Designing a minibinder against transcription elongation factor GreA

This site on bacterial GreA mixes exposed aromatic and aliphatic side chains with many charged ones. A binder has to cover the greasy patches while compensating any polar groups that it strips of water.

Target sequence: MKEYNLTKEGYEELIKEREDLINNKRKEIAERLKEAKNSGGDLNENSEYEYAKNEQAFIEGRIEQISEILSNYIIIEKKVSKGLVELGTTVVVRDVDKKKDKEFKLVSFIESDPEKNKISDESPMGMALLNKKVGDEVLVKTPKETKRLKIIKIK

Starting binder, 77 residues: SEEEELAAQLKEDLADAIAEAKKEGKSPREAGKIAIKKFKKILKKLGIDDELLKKSPTIRFIVAFYGWQIYRIGQAQ

Folding the sequences together gives this model.
Amino acid sequence: MKEYNLTKEGYEELIKEREDLINNKRKEIAERLKEAKNSGGDLNENSEYEYAKNEQAFIEGRIEQISEILSNYIIIEKKVSKGLVELGTTVVVRDVDKKKDKEFKLVSFIESDPEKNKISDESPMGMALLNKKVGDEVLVKTPKETKRLKIIKIK
Amino acid sequence: SEEEELAAQLKEDLADAIAEAKKEGKSPREAGKIAIKKFKKILKKLGIDDELLKKSPTIRFIVAFYGWQIYRIGQAQ
Repeated sequence: MKEYNLTKEGYEELIKEREDLINNKRKEIAERLKEAKNSGGDLNENSEYEYAKNEQAFIEGRIEQISEILSNYIIIEKKVSKGLVELGTTVVVRDVDKKKDKEFKLVSFIESDPEKNKISDESPMGMALLNKKVGDEVLVKTPKETKRLKIIKIK
Repeated sequence: SEEEELAAQLKEDLADAIAEAKKEGKSPREAGKIAIKKFKKILKKLGIDDELLKKSPTIRFIVAFYGWQIYRIGQAQ
């Protein structure tokens, strides 16, 4: 059984997400499937039913995934006193070539969410930033380009 | 190991498919539909069937994680 490293905030978010999935999303999708099936049995309407079936599978898979995480986890604490980028650390980095700053929170893969600027410690960027300090420069290879990043601030 | 290599390839392919679907879709729902098609093609290409999902918690976890990301695409505003 895999052991999952979670921030305290990540743990609380997973608990709330699982409750919402079980109490709301699961019921909502079941009703949508019933409605799609009752649309007269028209063969040409299977696309809505199939889409809803896929959504149901994703919801159930997510519930199982969160349940697995919650069955074997460790809460990690931020240790900013050492001045190093660690799991749970929020980092401001500068793209040296574009002179553009971005803020990221370094999290485990399971907590990653690019739209909320949460990057995985397993990603190229996350691995390059781990254990670095303010002033360090790192090279990060992405599929499109190699980026030069300088660590400006650790929160 | 073969499982570790498969897991790495799966993560890469699914991440790429999601990015492509977001660019191709004219709406969240359309992007979600495109992503589902790409997702299923990748699983078939890599030989990931129900038997493998039952036997490999690692592969099952990755499939569930990216499946959830695809669900989120269709729900975006």

All structures and binding outcomes here are computed, not measured. Each mutant is built on the incumbent, the best design so far, and substitutions always refer to the binder.

1. The R29F+K33R+Y66R mutant is predicted to bind far more weakly than the starting design. Position 29 loses its salt bridge to target E48 and most of its contact with target Y51. Binder R33 picks up the bridge and R66 still meets target F109, but hydrogen bonds to target N54 and E55 disappear.

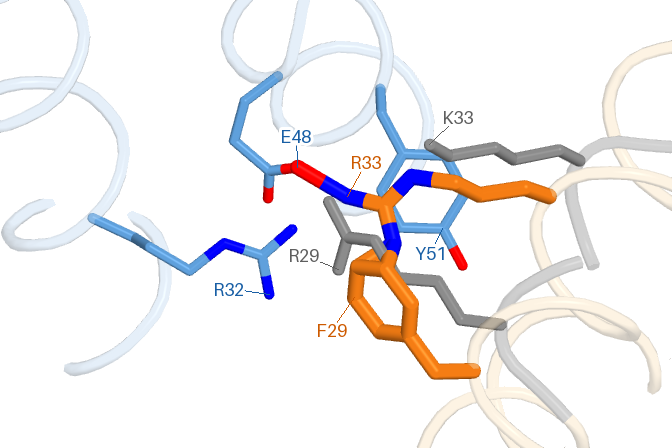
R29F+K33R beside target R32, E48 and Y51, with old side chains gray, new ones orange and target residues blue. Dashes in these pictures mark polar contacts in a single prediction; the text goes by what most predictions agree on, which may be fewer bonds.

2. If we introduce K11I+F39Y+Y71H, we expect much looser binding. No reliable complex emerges, so any explanation is tentative. Isoleucine cannot keep binder K11's salt bridge to target E122, and histidine offers less surface than tyrosine to target E55, F58 and I59.

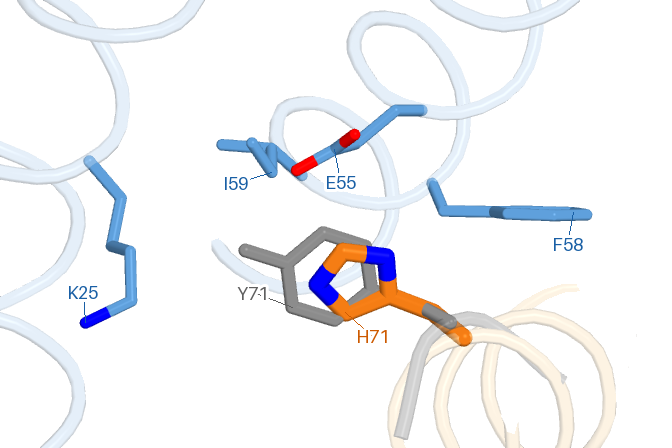
Y71H near target K25, E55, F58 and I59.

3. Assuming the binder acquires K22R+I36F+F65N, the modelled complex is far less stable. Binder R22 keeps the bridge to target E115, but position 36 loses target Y51. Position 65 trades contact with target I110 for a hydrogen bond to target S112, perhaps poor payment for hydrophobic burial.

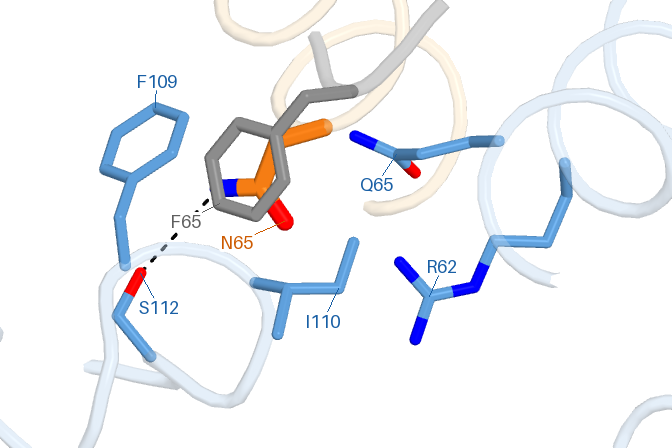
F65N with target F109, I110 and S112.

4. In predicted binding, F61D+Q69R is an improvement, and it becomes the incumbent. Binder F61 lay against target Y4, Q65, I69, F109 and I110. Aspartate gives up much of that packing but forms a salt bridge with target K2 and a hydrogen bond with target Y4. It sits near target E68, a repulsion possibly offset by binder R60's new bridge to that residue. Binder R69 adds contact with target P114, so neither substitution can take sole credit.

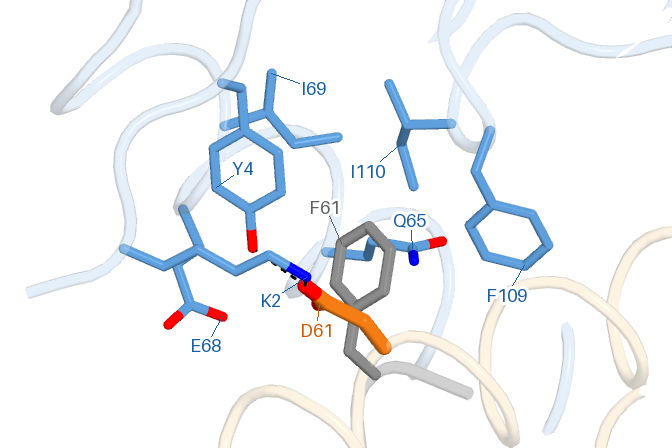
F61D among target K2, Y4, Q65 and E68.

5. There is reason to expect that F39Y+F65I+R69F makes binding much weaker. The binder cannot be placed with confidence. The original residues touch target F58, F109 and P114 respectively, so several patches may be disturbed at once.

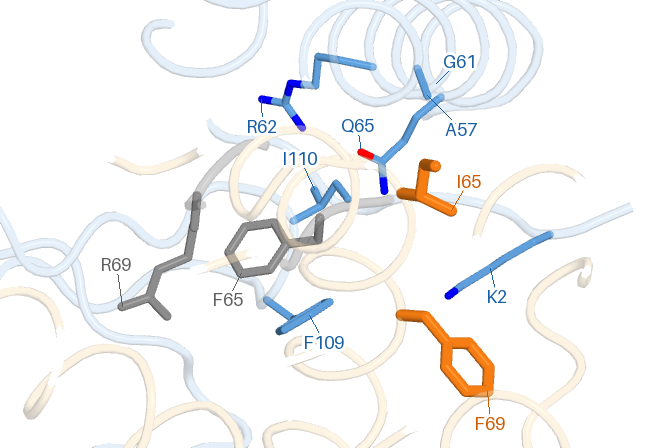
F65I+R69F laid onto the earlier design's pose, near target Q65, F109 and I110.

6. The predicted interface after G32A+F39Y+W68F is plausibly more stable, and all three substitutions pass into the incumbent. Alanine, which favors helices, rests on target Y51 where glycine only grazed it. Binder Y39 keeps the contact with target F58. Binder F68 retains target L21 and R62 while giving up tryptophan's contacts with target I59 and E17, including a hydrogen bond. F39Y also appears in two losing mutants, a warning against judging a substitution by its company.

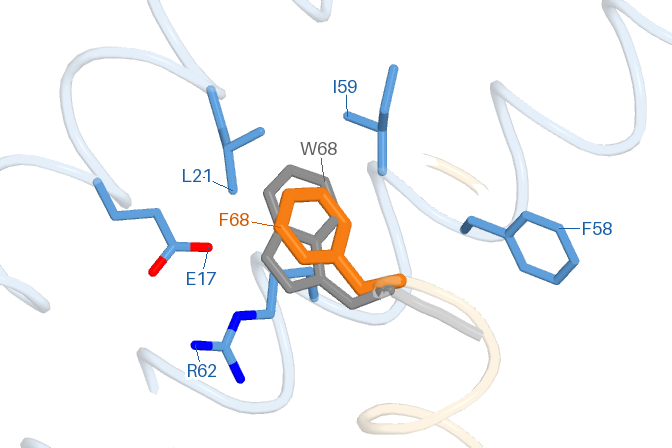
W68F facing target E17, L21, I59 and R62.

7. The K22M+F68N+R72L mutant is expected to bind far more weakly than the new incumbent. Its placement is uncertain, but neutral side chains cannot preserve the salt bridges to target E115 and D113, and asparagine seems a poor partner for target L21.

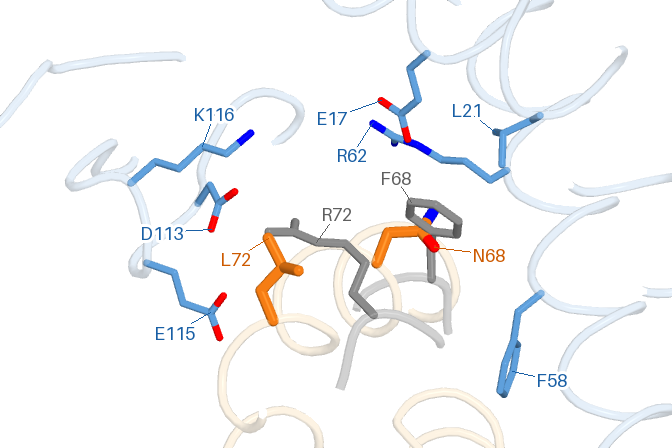
F68N+R72L overlaid on the earlier pose, with target L21, R62, D113 and E115.

8. If we introduce R29F+K40I+Y66R, the prediction is much looser binding. There is no dependable structure to inspect. The substitutions remove groups that bond to target E48 and N54, along with a ring that meets target F109. Both mutants containing R29F+Y66R fare badly, though neither separates the pair.

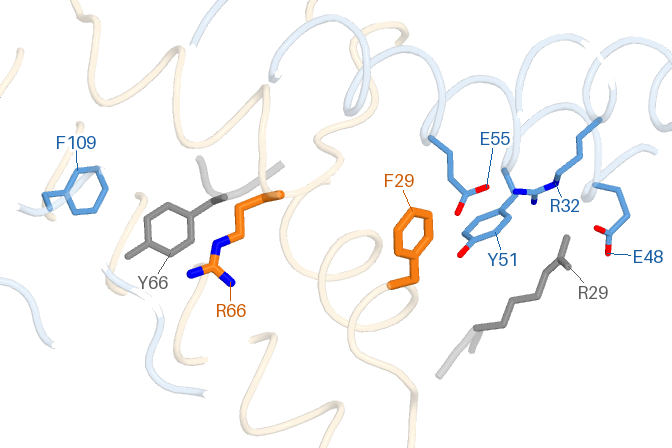
R29F+Y66R overlaid on the earlier pose, with target E48, Y51 and F109.

9. With K11R+D61Y, the complex is expected to be far less stable. Tyrosine reaches target I110 but abandons target K2 and Y4. Arginine preserves the charge at position 11 yet loses the bridge to target E122, so equal charge does not guarantee equal geometry. Binder R72's bridge to target D113 also goes.

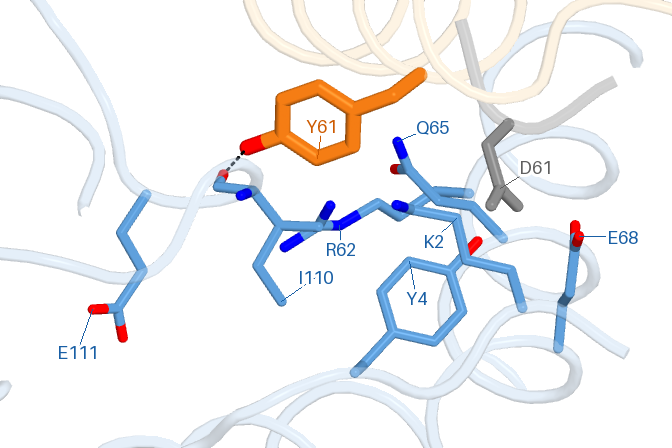
D61Y near target K2, Y4, Q65 and I110.

10. In computed binding, G25A+D61P is severely impaired. Binder position 25 lies in a loop and makes no lasting target contact either way. Proline loses the bonds to target K2, Y4 and Q65 and, lacking a backbone amide hydrogen, may distort the binder's fourth helix.

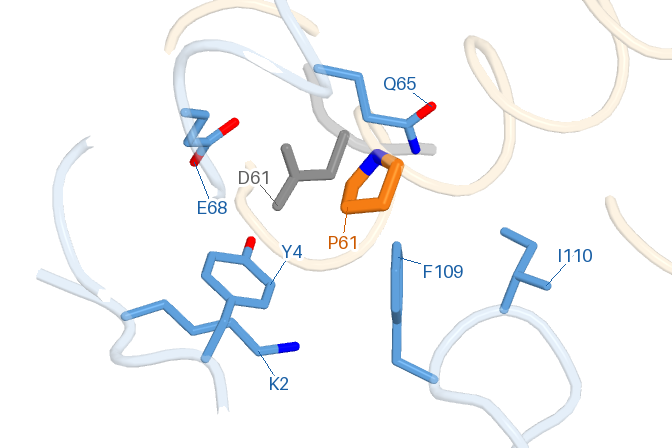
D61P near target K2, Y4, Q65 and F109.

11. There is reason to expect that T58V+D61N weakens binding. Binder T58 only brushed target K2, and valine makes no stable contact. Asparagine keeps the hydrogen bonds to target Y4 and Q65 but loses the bridge to target K2, suggesting that aspartate's charge matters.

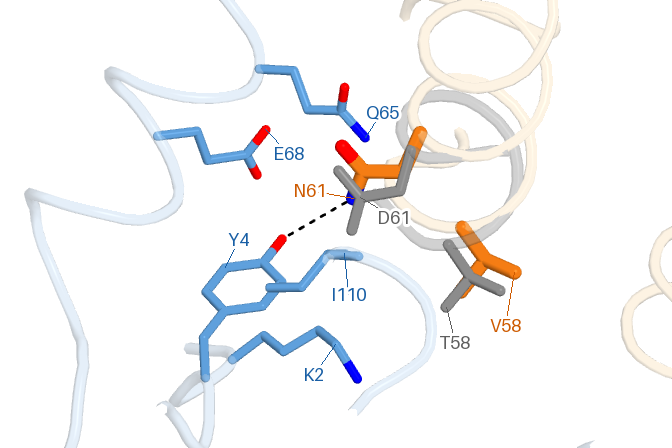
T58V+D61N beside target K2, Y4 and Q65.

12. The modelled interface after D61M+A64Y is plausibly less stable. Methionine lies along target Y4, Q65, E68 and I69, while tyrosine extends beyond alanine's contact with target Q65 to hydrogen-bond with target E64. These additions apparently fail to repay the lost polar bonds to target K2 and Y4.

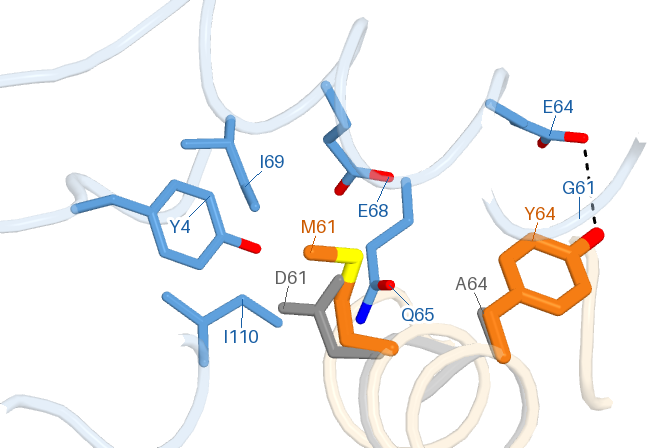
D61M+A64Y with target Y4, E64, Q65 and I69.

13. The D61S+F65W mutant is predicted to show weaker binding than the incumbent. Serine hydrogen-bonds to target Q65 but releases target K2 and Y4, a likely cost. Tryptophan stays against target F109 and also reaches target S112.

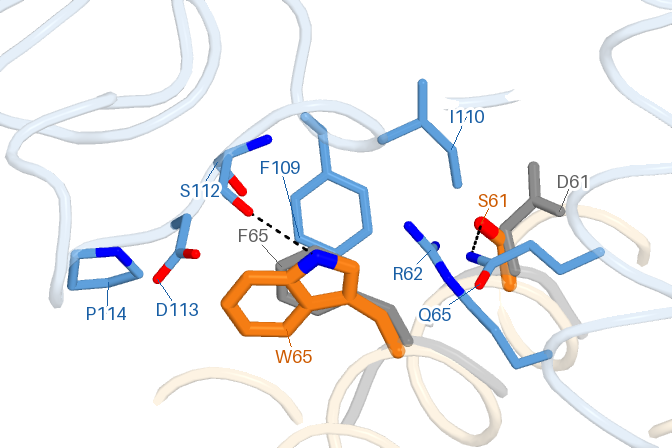
D61S+F65W with target Q65, F109 and S112.

14. If we introduce D50E+F65I+Y66L, we expect far looser binding. The complex cannot be modelled reliably. Binder D50, in the third helix, has no regular target partner, so suspicion falls on replacing both rings beside target F109 with smaller aliphatic groups.

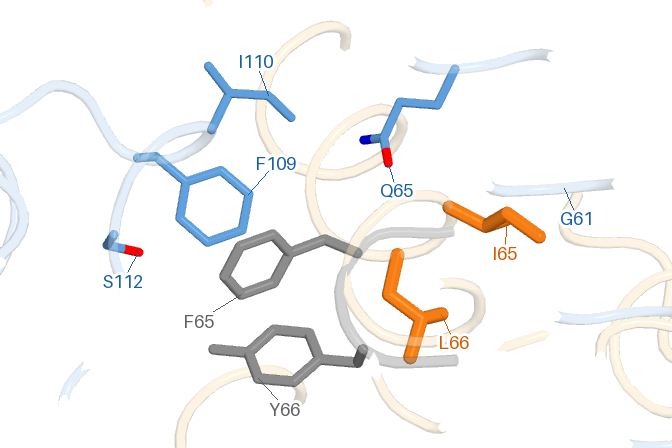
F65I+Y66L overlaid on the earlier pose, near target F109, I110 and S112.

15. Assuming the binder acquires D61S+Y71H, the predicted complex is much less stable. Serine again forfeits target K2 and Y4. Histidine still touches target F58 and I59 and hydrogen-bonds to target E55. The drop exceeds that of D61S+F65W, hinting that histidine replaces tyrosine poorly.

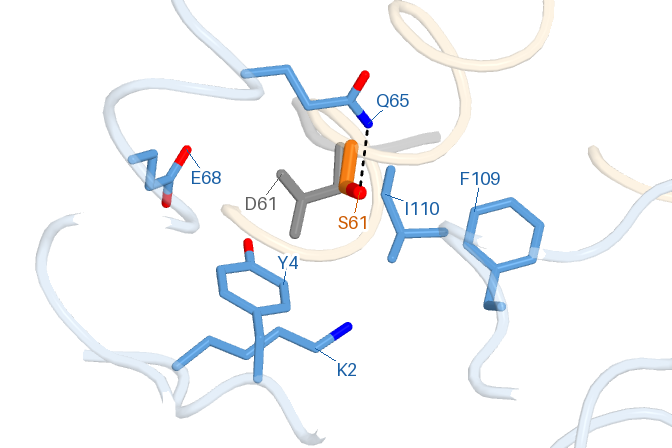
D61S among target K2, Y4, Q65 and E68.

16. In predicted binding, R29L+Y71D is badly impaired. No trustworthy arrangement is found. Leucine cannot bridge to target E48, and aspartate would bring a negative charge near target E55 while uncovering target F58 and I59.

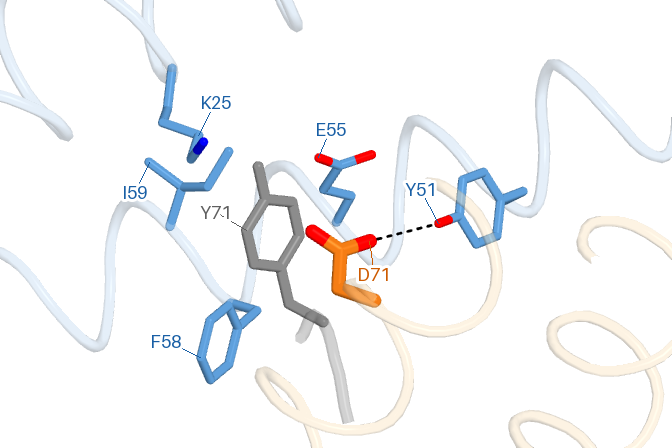
Y71D near target E55, F58 and I59.

17. There is reason to expect that F65L+Y71N makes binding far weaker. Leucine still meets target F109, while asparagine keeps target E55 and F58 but loses I59. New contacts appear elsewhere, including a bridge from binder K40 to target E50, so contacts alone hardly explain so large a drop. Lost aromatic surface may contribute.

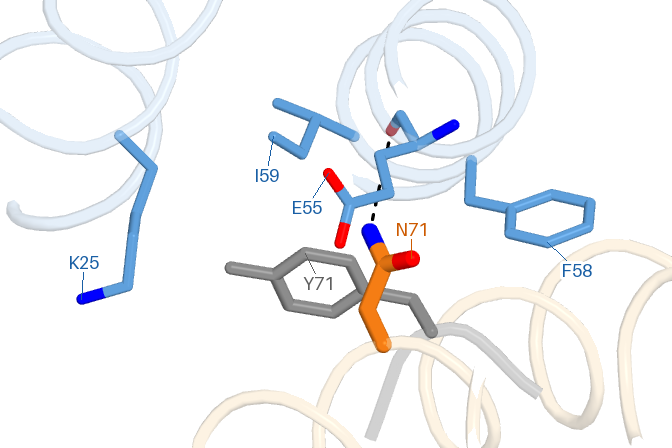
Y71N beside target K25, E55, F58 and I59.

The best design overall is mutant 6, which carries G32A+F39Y+F61D+W68F+Q69R. Its interface is modelled with confidence, and it is predicted to bind far better than the start.

Final sequence: SEEEELAAQLKEDLADAIAEAKKEGKSPREAAKIAIKKYKKILKKLGIDDELLKKSPTIRDIVAFYGFRIYRIGQAQ

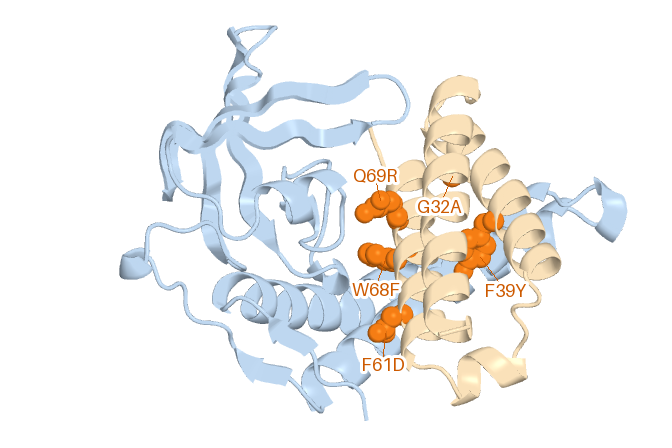
The final complex, with GreA pale blue, the binder pale orange and side chains that differ from the start as orange spheres.

The predictions favor aromatic packing bordered by matched charges. On the binder's fourth helix, this means F65 and Y66 against target F109, F68 against target L21 and R62, and Y71 over target F58 and I59. At position 61 they prefer aspartate, paired with target K2 and Y4, which arrives together with binder R69 against target P114. On the second helix, binder A32, I36 and Y39 cover the stretch from target Y51 to F58. Basic side chains at binder positions 11, 22, 29, 60 and 72 answer target E122, E115, E48, E68 and D113 respectively.

The predictions disfavor neutral replacements for binder D61, smaller or nonaromatic residues at 65, 66, 68 and 71, and removal of the bordering salt bridges. Because every mutant combines substitutions, each of these positional preferences remains an inference.